Engineer: The target is a DUF3299 domain-containing protein from Sphingomonadaceae: MAVAVLIAPAAVAQRPDNLKPSESVWKPAAAPPGGISWTVLESTKEIQRRQTGTIYSKPAFSQKVKALKGKRIKVSGYVMPLQNSPRQTHFVLLAYPPDCPFHLNPAPNQFIEIRTNSPIAVRSGVQSFEGRLILSGEDESGIFYQMQESREI

The starting minibinder is: MSEEELRELLRELTRASDEEIERFIEYLRENRDLYRRYRRGEISLLEYIRASPRFGARYTISRQVHDGRVSPPDAEELRRAILRYMEEQ

In silico complex, binder last:
Amino acid sequence: MAVAVLIAPAAVAQRPDNLKPSESVWKPAAAPPGGISWTVLESTKEIQRRQTGTIYSKPAFSQKVKALKGKRIKVSGYVMPLQNSPRQTHFVLLAYPPDCPFHLNPAPNQFIEIRTNSPIAVRSGVQSFEGRLILSGEDESGIFYQMQESREI
Amino acid sequence: MSEEELRELLRELTRASDEEIERFIEYLRENRDLYRRYRRGEISLLEYIRASPRFGARYTISRQVHDGRVSPPDAEELRRAILRYMEEQ
Repeated sequence: MAVAVLIAPAAVAQRPDNLKPSESVWKPAAAPPGGISWTVLESTKEIQRRQTGTIYSKPAFSQKVKALKGKRIKVSGYVMPLQNSPRQTHFVLLAYPPDCPFHLNPAPNQFIEIRTNSPIAVRSGVQSFEGRLILSGEDESGIFYQMQESREI
Repeated sequence: MSEEELRELLRELTRASDEEIERFIEYLRENRDLYRRYRRGEISLLEYIRASPRFGARYTISRQVHDGRVSPPDAEELRRAILRYMEEQ
């Protein structure tokens, strides 16, 4: 059923004041306390090649990102479910709201595939997680970041 | 919302050149069918994400919004127009 169409972010729908664009949904989710920002994760470059209309991507991980390999990190983002359930153990965490018109198809350095030990509930706003960072994508899978053994914080 | 209406809105609300606007509209057009198929459940989220086109032109316009060169009301108008274009059919 295709019509879970648009849960527009309420914060973007109406602002009565001097809201700066840097304070809009156009920015990535802010890092949680003691956590890693999307500025760090986005520092990984995407190396693309096109073959027969398909785009294949490999990561060129930055030094900052390499230093995090295998460590438990904290990140915040917007949950996009991969399971047909209100509770998820496997999902994608996006840097930007899914209705940000400039990030409707996020780049591989703008999302994390997350697996949690216990099911989490999906909410419309920012959610935060802690887990072990795995760097991947050398096989051109298109998934640069995974978090394993994760929990909501 | 038509491409021409969106083109005119981008000319009005941003400082992007005609070339930058055309590249952005091309980006949206190339992604429109894919986005709709994902929204209809015909392809998975990961399949949708992996079909990423180039970001150059959208980066130029989105930077204007991030840098505060597009007012908040105008940015909201652009957001609504773009999403309407992407979802209507």

Analyst: All structures and outcomes here are a model's predictions, unverified by measurement.

Engineer: Does binding rise after the binder replacements Arg39→His, Arg58→Met and Ile61→Val?

Analyst: No, predicted binding stays about flat, so the starting design remains the current lead. In helix 4, Met58 gives up arginine's hydrogen bonds to target Phe102 and Asn105, while Val61 still rests against Phe102. Position 39 has no steady contact either way. The binder shifts, and the contacts don't explain why losing those bonds costs so little.

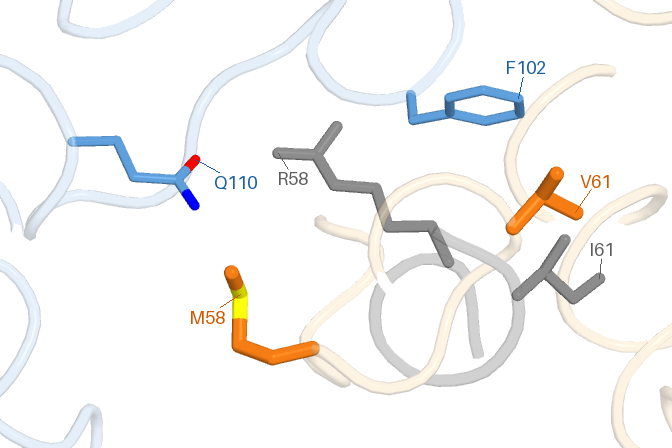
Arg58→Met and Ile61→Val near target Phe102 and Gln110, with the old binder overlaid on the new pose, old side chains gray, new ones orange and target residues blue. Each close-up shows one of several predicted models, with close polar atoms joined by dashes; the text counts only contacts that most of the models share.

Engineer: I wonder how Leu45→Tyr, Ile49→Val and Arg54→Asn affect recognition of the target.

Analyst: Predicted recognition improves, and this variant becomes the current lead. In helix 3, Tyr45 keeps leucine's contacts with target Met80 and Val92 and trades Leu82 for Leu94, while Val49 stays against target Pro106 and Phe111. Loop residue Asn54 meets target Ala107, whereas arginine only grazes Gln48. The binder shifts, and its Ser52 gains a hydrogen bond to target Asn105. A better fit to this hydrophobic patch is plausible, though no replacement can take sole credit.

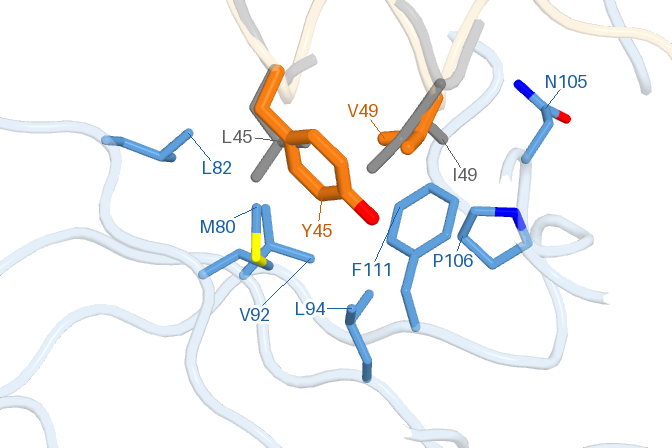
Leu45→Tyr and Ile49→Val with target Met80, Leu82, Val92, Leu94, Pro106 and Phe111.

Engineer: Could Glu30→Tyr, Val49→Glu, Arg50→Tyr and Ala57→Pro boost affinity?

Analyst: No, predicted binding drops sharply, and the current lead stays. The model cannot place this variant reliably, so its contacts are unknown. Glu49 would bring a charge against nonpolar target Pro106 and Phe111, Tyr50 may forfeit arginine's hydrogen bond to the target's Ser141 backbone, and proline could distort helix 4.

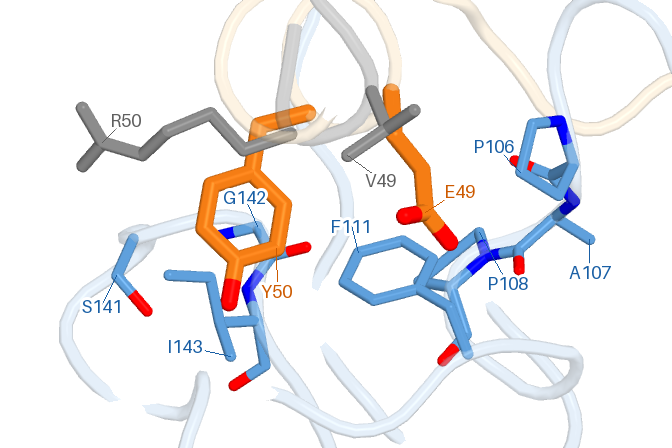
Arg50→Tyr and Val49→Glu overlaid on the earlier pose, near target Pro106, Phe111, Ser141 and Ile143.

Engineer: Label the variant with Tyr38→Asp, Pro53→Gln and Ile61→Leu as a gain, a loss or neutral.

Analyst: Neutral in the predictions, so it isn't kept. Asp38 exchanges a faint contact with target Met80 for a salt bridge to Arg15, but binder Arg39 also comes near that arginine, and repulsion may offset the benefit. Loop position 53 switches from target Ile55 to Pro108, and Leu61 keeps the contact with target Phe102.

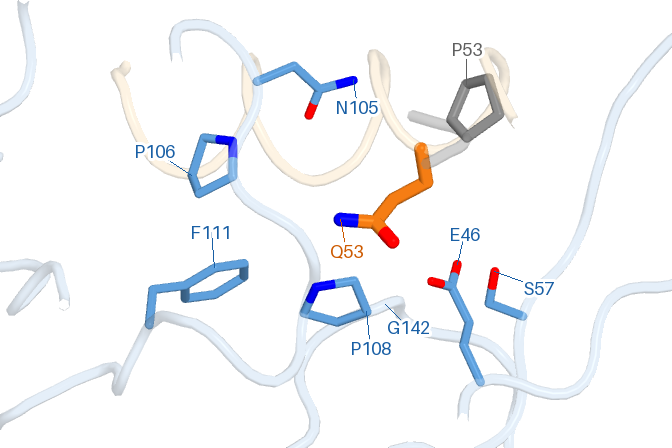
Pro53→Gln with target Asn105, Pro106, Pro108 and Phe111.

Engineer: Weaker or stronger: the binder with Arg58→Gln and Arg79→Lys?

Analyst: Stronger, by prediction, making this the current lead. Position 58 leaves target Ala107 and only brushes Phe102. In helix 5, Lys79 keeps target Trp26 and Pro101 and adds a salt bridge to Asp99, although arginine forms that bridge in the starting design too. Binder Tyr59 and His66 gain hydrogen bonds to target Asn109 and Ser24, respectively, so the benefit may be partly indirect.

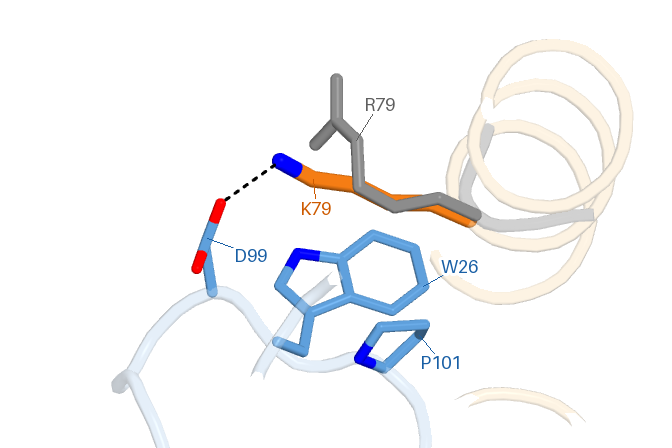
Arg79→Lys with target Trp26, Asp99 and Pro101.

Engineer: Do Phe55→Met and Ser62→Thr reduce binding?

Analyst: Yes, the predicted reduction is large, and neither is kept. Both lie in helix 4. Position 55 has no steady contact before or after, while Thr62 stays against target Phe102, adds a hydrogen bond to its backbone and reaches His103. These contacts don't explain the loss. Threonine's branched side chain may suit the helix poorly.

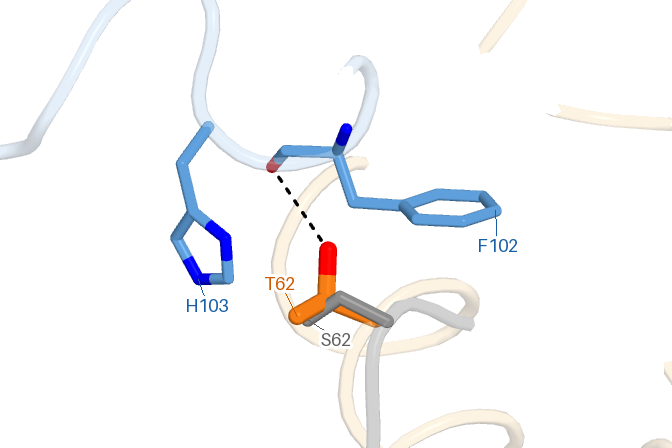
Ser62→Thr with target Phe102 and His103.

Engineer: Determine whether binding rises after Tyr38→Trp, Phe55→Met and Lys79→Arg.

Analyst: No, computed binding falls, and the current lead stands. Trp38 engages target Met80 more fully than tyrosine, Arg79 preserves lysine's contacts, including the bridge to target Asp99, and Met55 again finds no steady partner. The binder shifts and loses its hydrogen bonds to target Asn109 and Ser24, which may account for the decline.

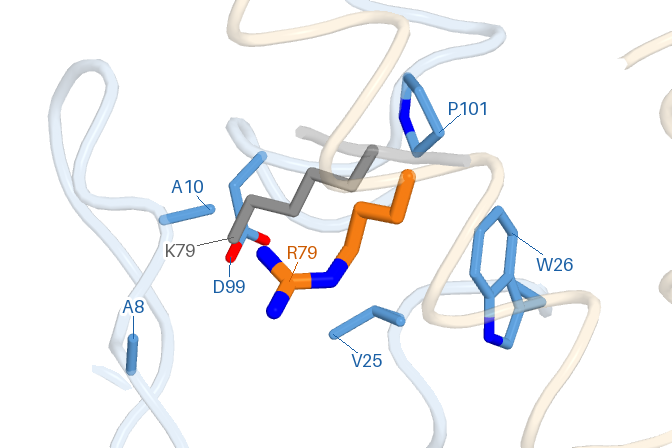
Lys79→Arg with target Trp26, Asp99 and Pro101.

Engineer: How do Ser52→Asp, Val70→Leu, Pro73→Ala and Leu83→Val affect recognition?

Analyst: Predicted recognition suffers badly, so the variant is dropped. No dependable pose emerges. In the current lead, Ser52 hydrogen-bonds to target Asn105 and Leu83 leans on target Leu104; a charged aspartate and a shorter valine could upset those contacts. Binder loop positions 70 and 73 have no steady contacts to lose, but might affect the fold.

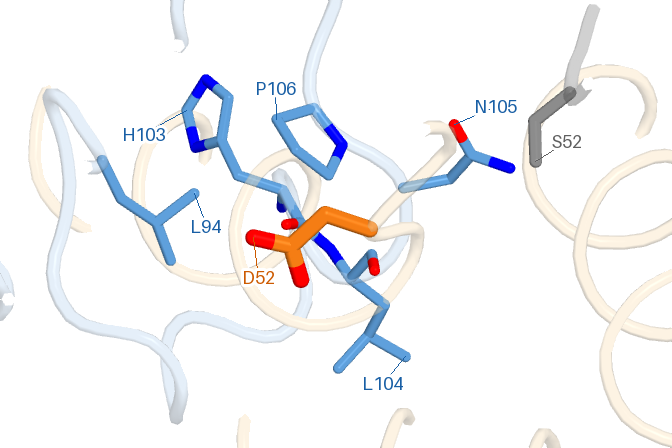
Ser52→Asp overlaid on the earlier pose, near target Leu104, Asn105 and Pro106.

Engineer: Could Tyr38→Trp, Tyr59→Leu, Gly68→Gln and Val70→Phe boost binding?

Analyst: Yes, a boost is predicted, and this becomes the current lead. Trp38 lies against target Ala2 and Met80, and Phe70 reaches target Phe102, where valine has no steady contact. Leu59 loses tyrosine's hydrogen bond to target Asn109, and Gln68 has no lasting partner. The binder shifts, bringing its Phe55 against target Lys45, Glu46 and Ala107. Added aromatic packing may explain the gain, though the replacements aren't separated.

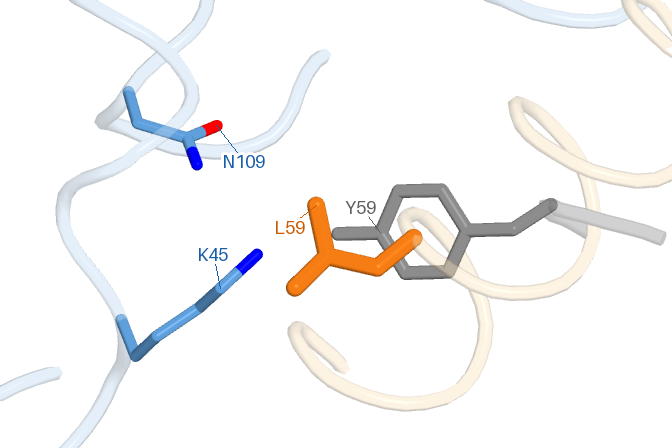
Tyr59→Leu near target Lys45 and Asn109, with the old binder overlaid on the new pose.

Engineer: On this lead, are Phe55→Met and Ser62→Thr a gain, a loss or neutral?

Analyst: A predicted loss, so both are discarded. Phe55 now nestles among target Lys45, Glu46, Ala107, Pro108, Asn109 and Phe144, and methionine retains only Ala107. Thr62 touches target His103 but lacks serine's hydrogen bonds to His103 and Gln110. The pose shifts, and either lost interaction could matter, though this pair also hurts the earlier lead, which lacks them.

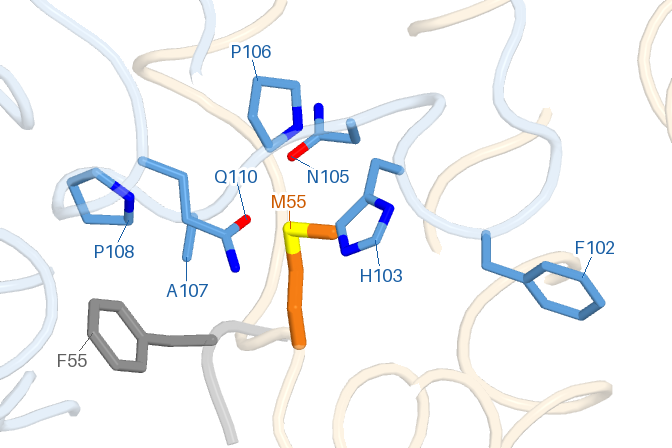
Phe55→Met with target Pro106, Ala107, Pro108 and Gln110.

Engineer: Weaker or stronger with Tyr45→Phe and Glu76→Gln?

Analyst: Much weaker in the model, and the current lead holds. Phe45 keeps tyrosine's hydrophobic partners and adds target Pro106, while position 76 goes from no steady contact to skimming target Leu19. The binder shifts, losing packing against target Asn105, Glu113 and Lys45 through its Asn31, Leu46 and Phe55. Tyrosine's hydroxyl may help set the pose, but the local contacts don't explain so large a drop.

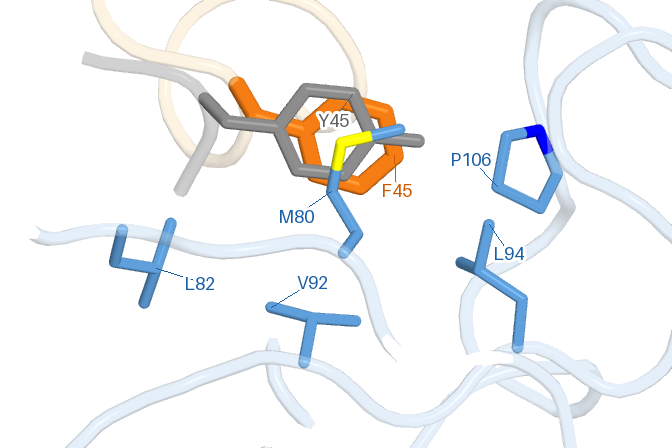
Tyr45→Phe with target Met80, Val92, Leu94 and Pro106.

Engineer: Do Tyr35→Lys, Leu46→Val, Val65→Ala and Leu83→Arg reduce binding?

Analyst: Yes, predicted binding falls steeply, and none is kept. Tyr35 and Leu83 both cover target Leu104, and their charged replacements leave it. The smaller Val46 loses the target patch around Leu82 and Val92, and Ala65 loses target Trp26 and Phe102. The binder adopts a different pose, where a salt bridge from Lys35 to target Asp99 apparently cannot make up for the lost hydrophobic fit.

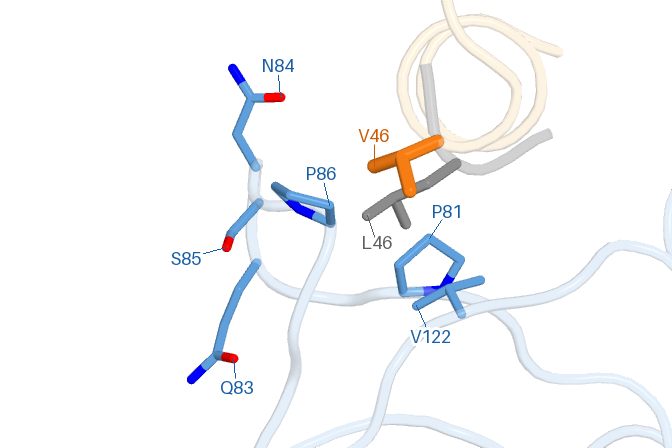
Leu46→Val near target Pro81, Ser85 and Val122, with the old binder overlaid on the new pose.

Engineer: Does binding rise after Phe55→Met, His66→Glu and Gln68→Gly?

Analyst: No, it is predicted to fall greatly, leaving the current lead in place. Met55 abandons the ring's broad contacts and just grazes target Gln48. Glu66 swaps histidine's hydrogen bond to target Tyr96 for contact with Lys27, and position 68 stays unengaged. As the binder shifts, its Phe70 leaves target Phe102. Every Met55 variant fares worse, suggesting a rigid ring suits this position, although that replacement never appears alone.

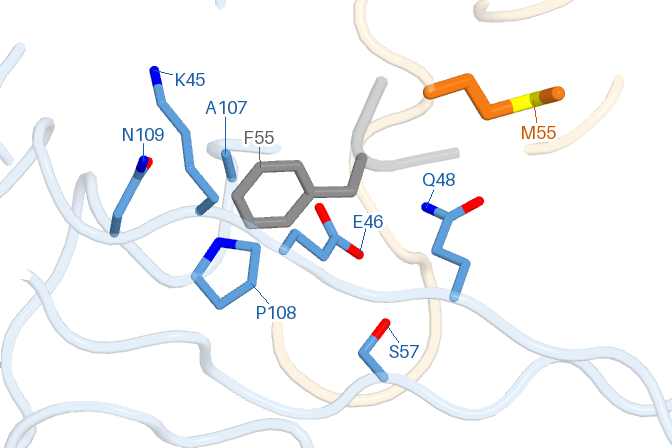
Phe55→Met with target Lys45, Glu46, Gln48 and Ala107.

Engineer: What do Tyr27→Met, Tyr48→Leu and Val65→Met do to recognition?

Analyst: Modelled recognition suffers severely, so the variant is set aside. Tyr27 hydrogen-bonds to the target backbone at Asn105, and Tyr48 does so at Leu104 and Asn105. Neither replacement has a hydroxyl, and those bonds vanish. Met65 keeps target Phe102 but loses Trp26, and the pose shifts. The target loop probably needs polar partners for its backbone as well as nonpolar cover.

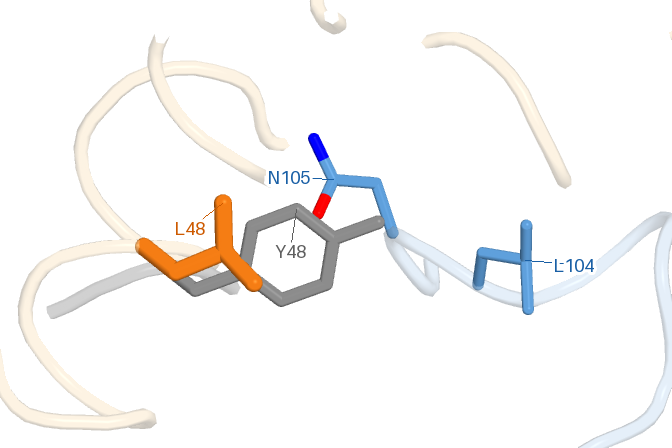
Tyr48→Leu with target Leu104 and Asn105.

Engineer: Could Phe70→Asn and Ala75→Val boost affinity?

Analyst: No, expected affinity is far lower, and neither is kept. Small, polar Asn70 loses the aromatic contact with target Phe102. Val75 touches target Trp26 as alanine does, but its bulk may nudge helix 5. The binder shifts, and its Phe55 loses target Lys45 and Asn109. Either replacement could be responsible.

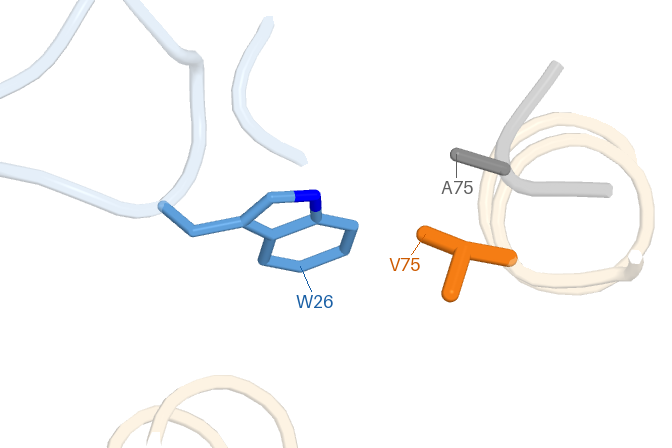
Ala75→Val with target Trp26.

Engineer: Which design is best overall?

Analyst: The current lead, with a confidently modelled interface and far better predicted binding than the start. It carries Tyr38→Trp, Leu45→Tyr, Ile49→Val, Arg54→Asn, Arg58→Gln, Tyr59→Leu, Gly68→Gln, Val70→Phe and Arg79→Lys.

Its sequence is: MSEEELRELLRELTRASDEEIERFIEYLRENRDLYRRWRRGEISYLEYVRASPNFGAQLTISRQVHDQRFSPPDAEELKRAILRYMEEQ

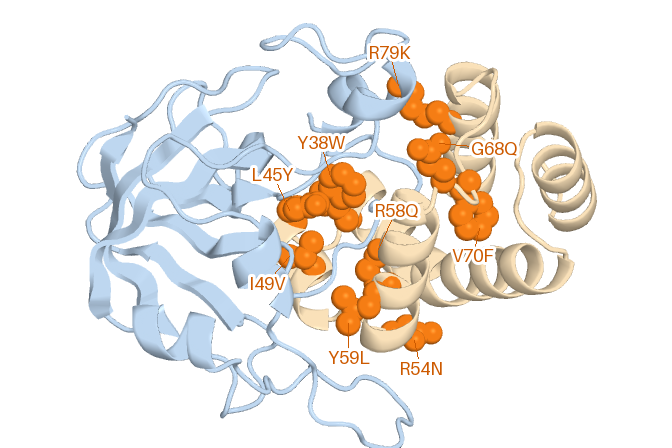
The final complex, with the target pale blue, the binder pale orange and side chains that differ from the start as orange spheres.

Engineer: What does this target want from a binder?

Analyst: The predictions favor hydrophobic cover for the target loop from Pro101 to Pro106. Binder Phe24, Ile61, Val65, Phe70 and Ile82 surround target Phe102, while binder Tyr35, Tyr48 and Leu83 cover target Leu104. They also favor hydrogen-bonding side chains there: binder Tyr27, Asn31, Tyr48 and Gln58 for target Asn105, and a small Ser62 for target His103 and Gln110.

Around that loop, the preferred binder has aromatic Trp38 and Tyr45 by target Met80, nonpolar Leu46 and Val49 by target Val92 and Phe111, a Phe55 ring by target Ala107, and a positive residue at 79 facing target Asp99. Binder position 61 appears to tolerate other aliphatic side chains.

The predictions argue against charges at binder positions 35, 49 and 83, removing the tyrosine hydroxyls at 27, 45 and 48, and giving up the rings at 55 and 70. Because the replacements come in groups, each preference remains an inference.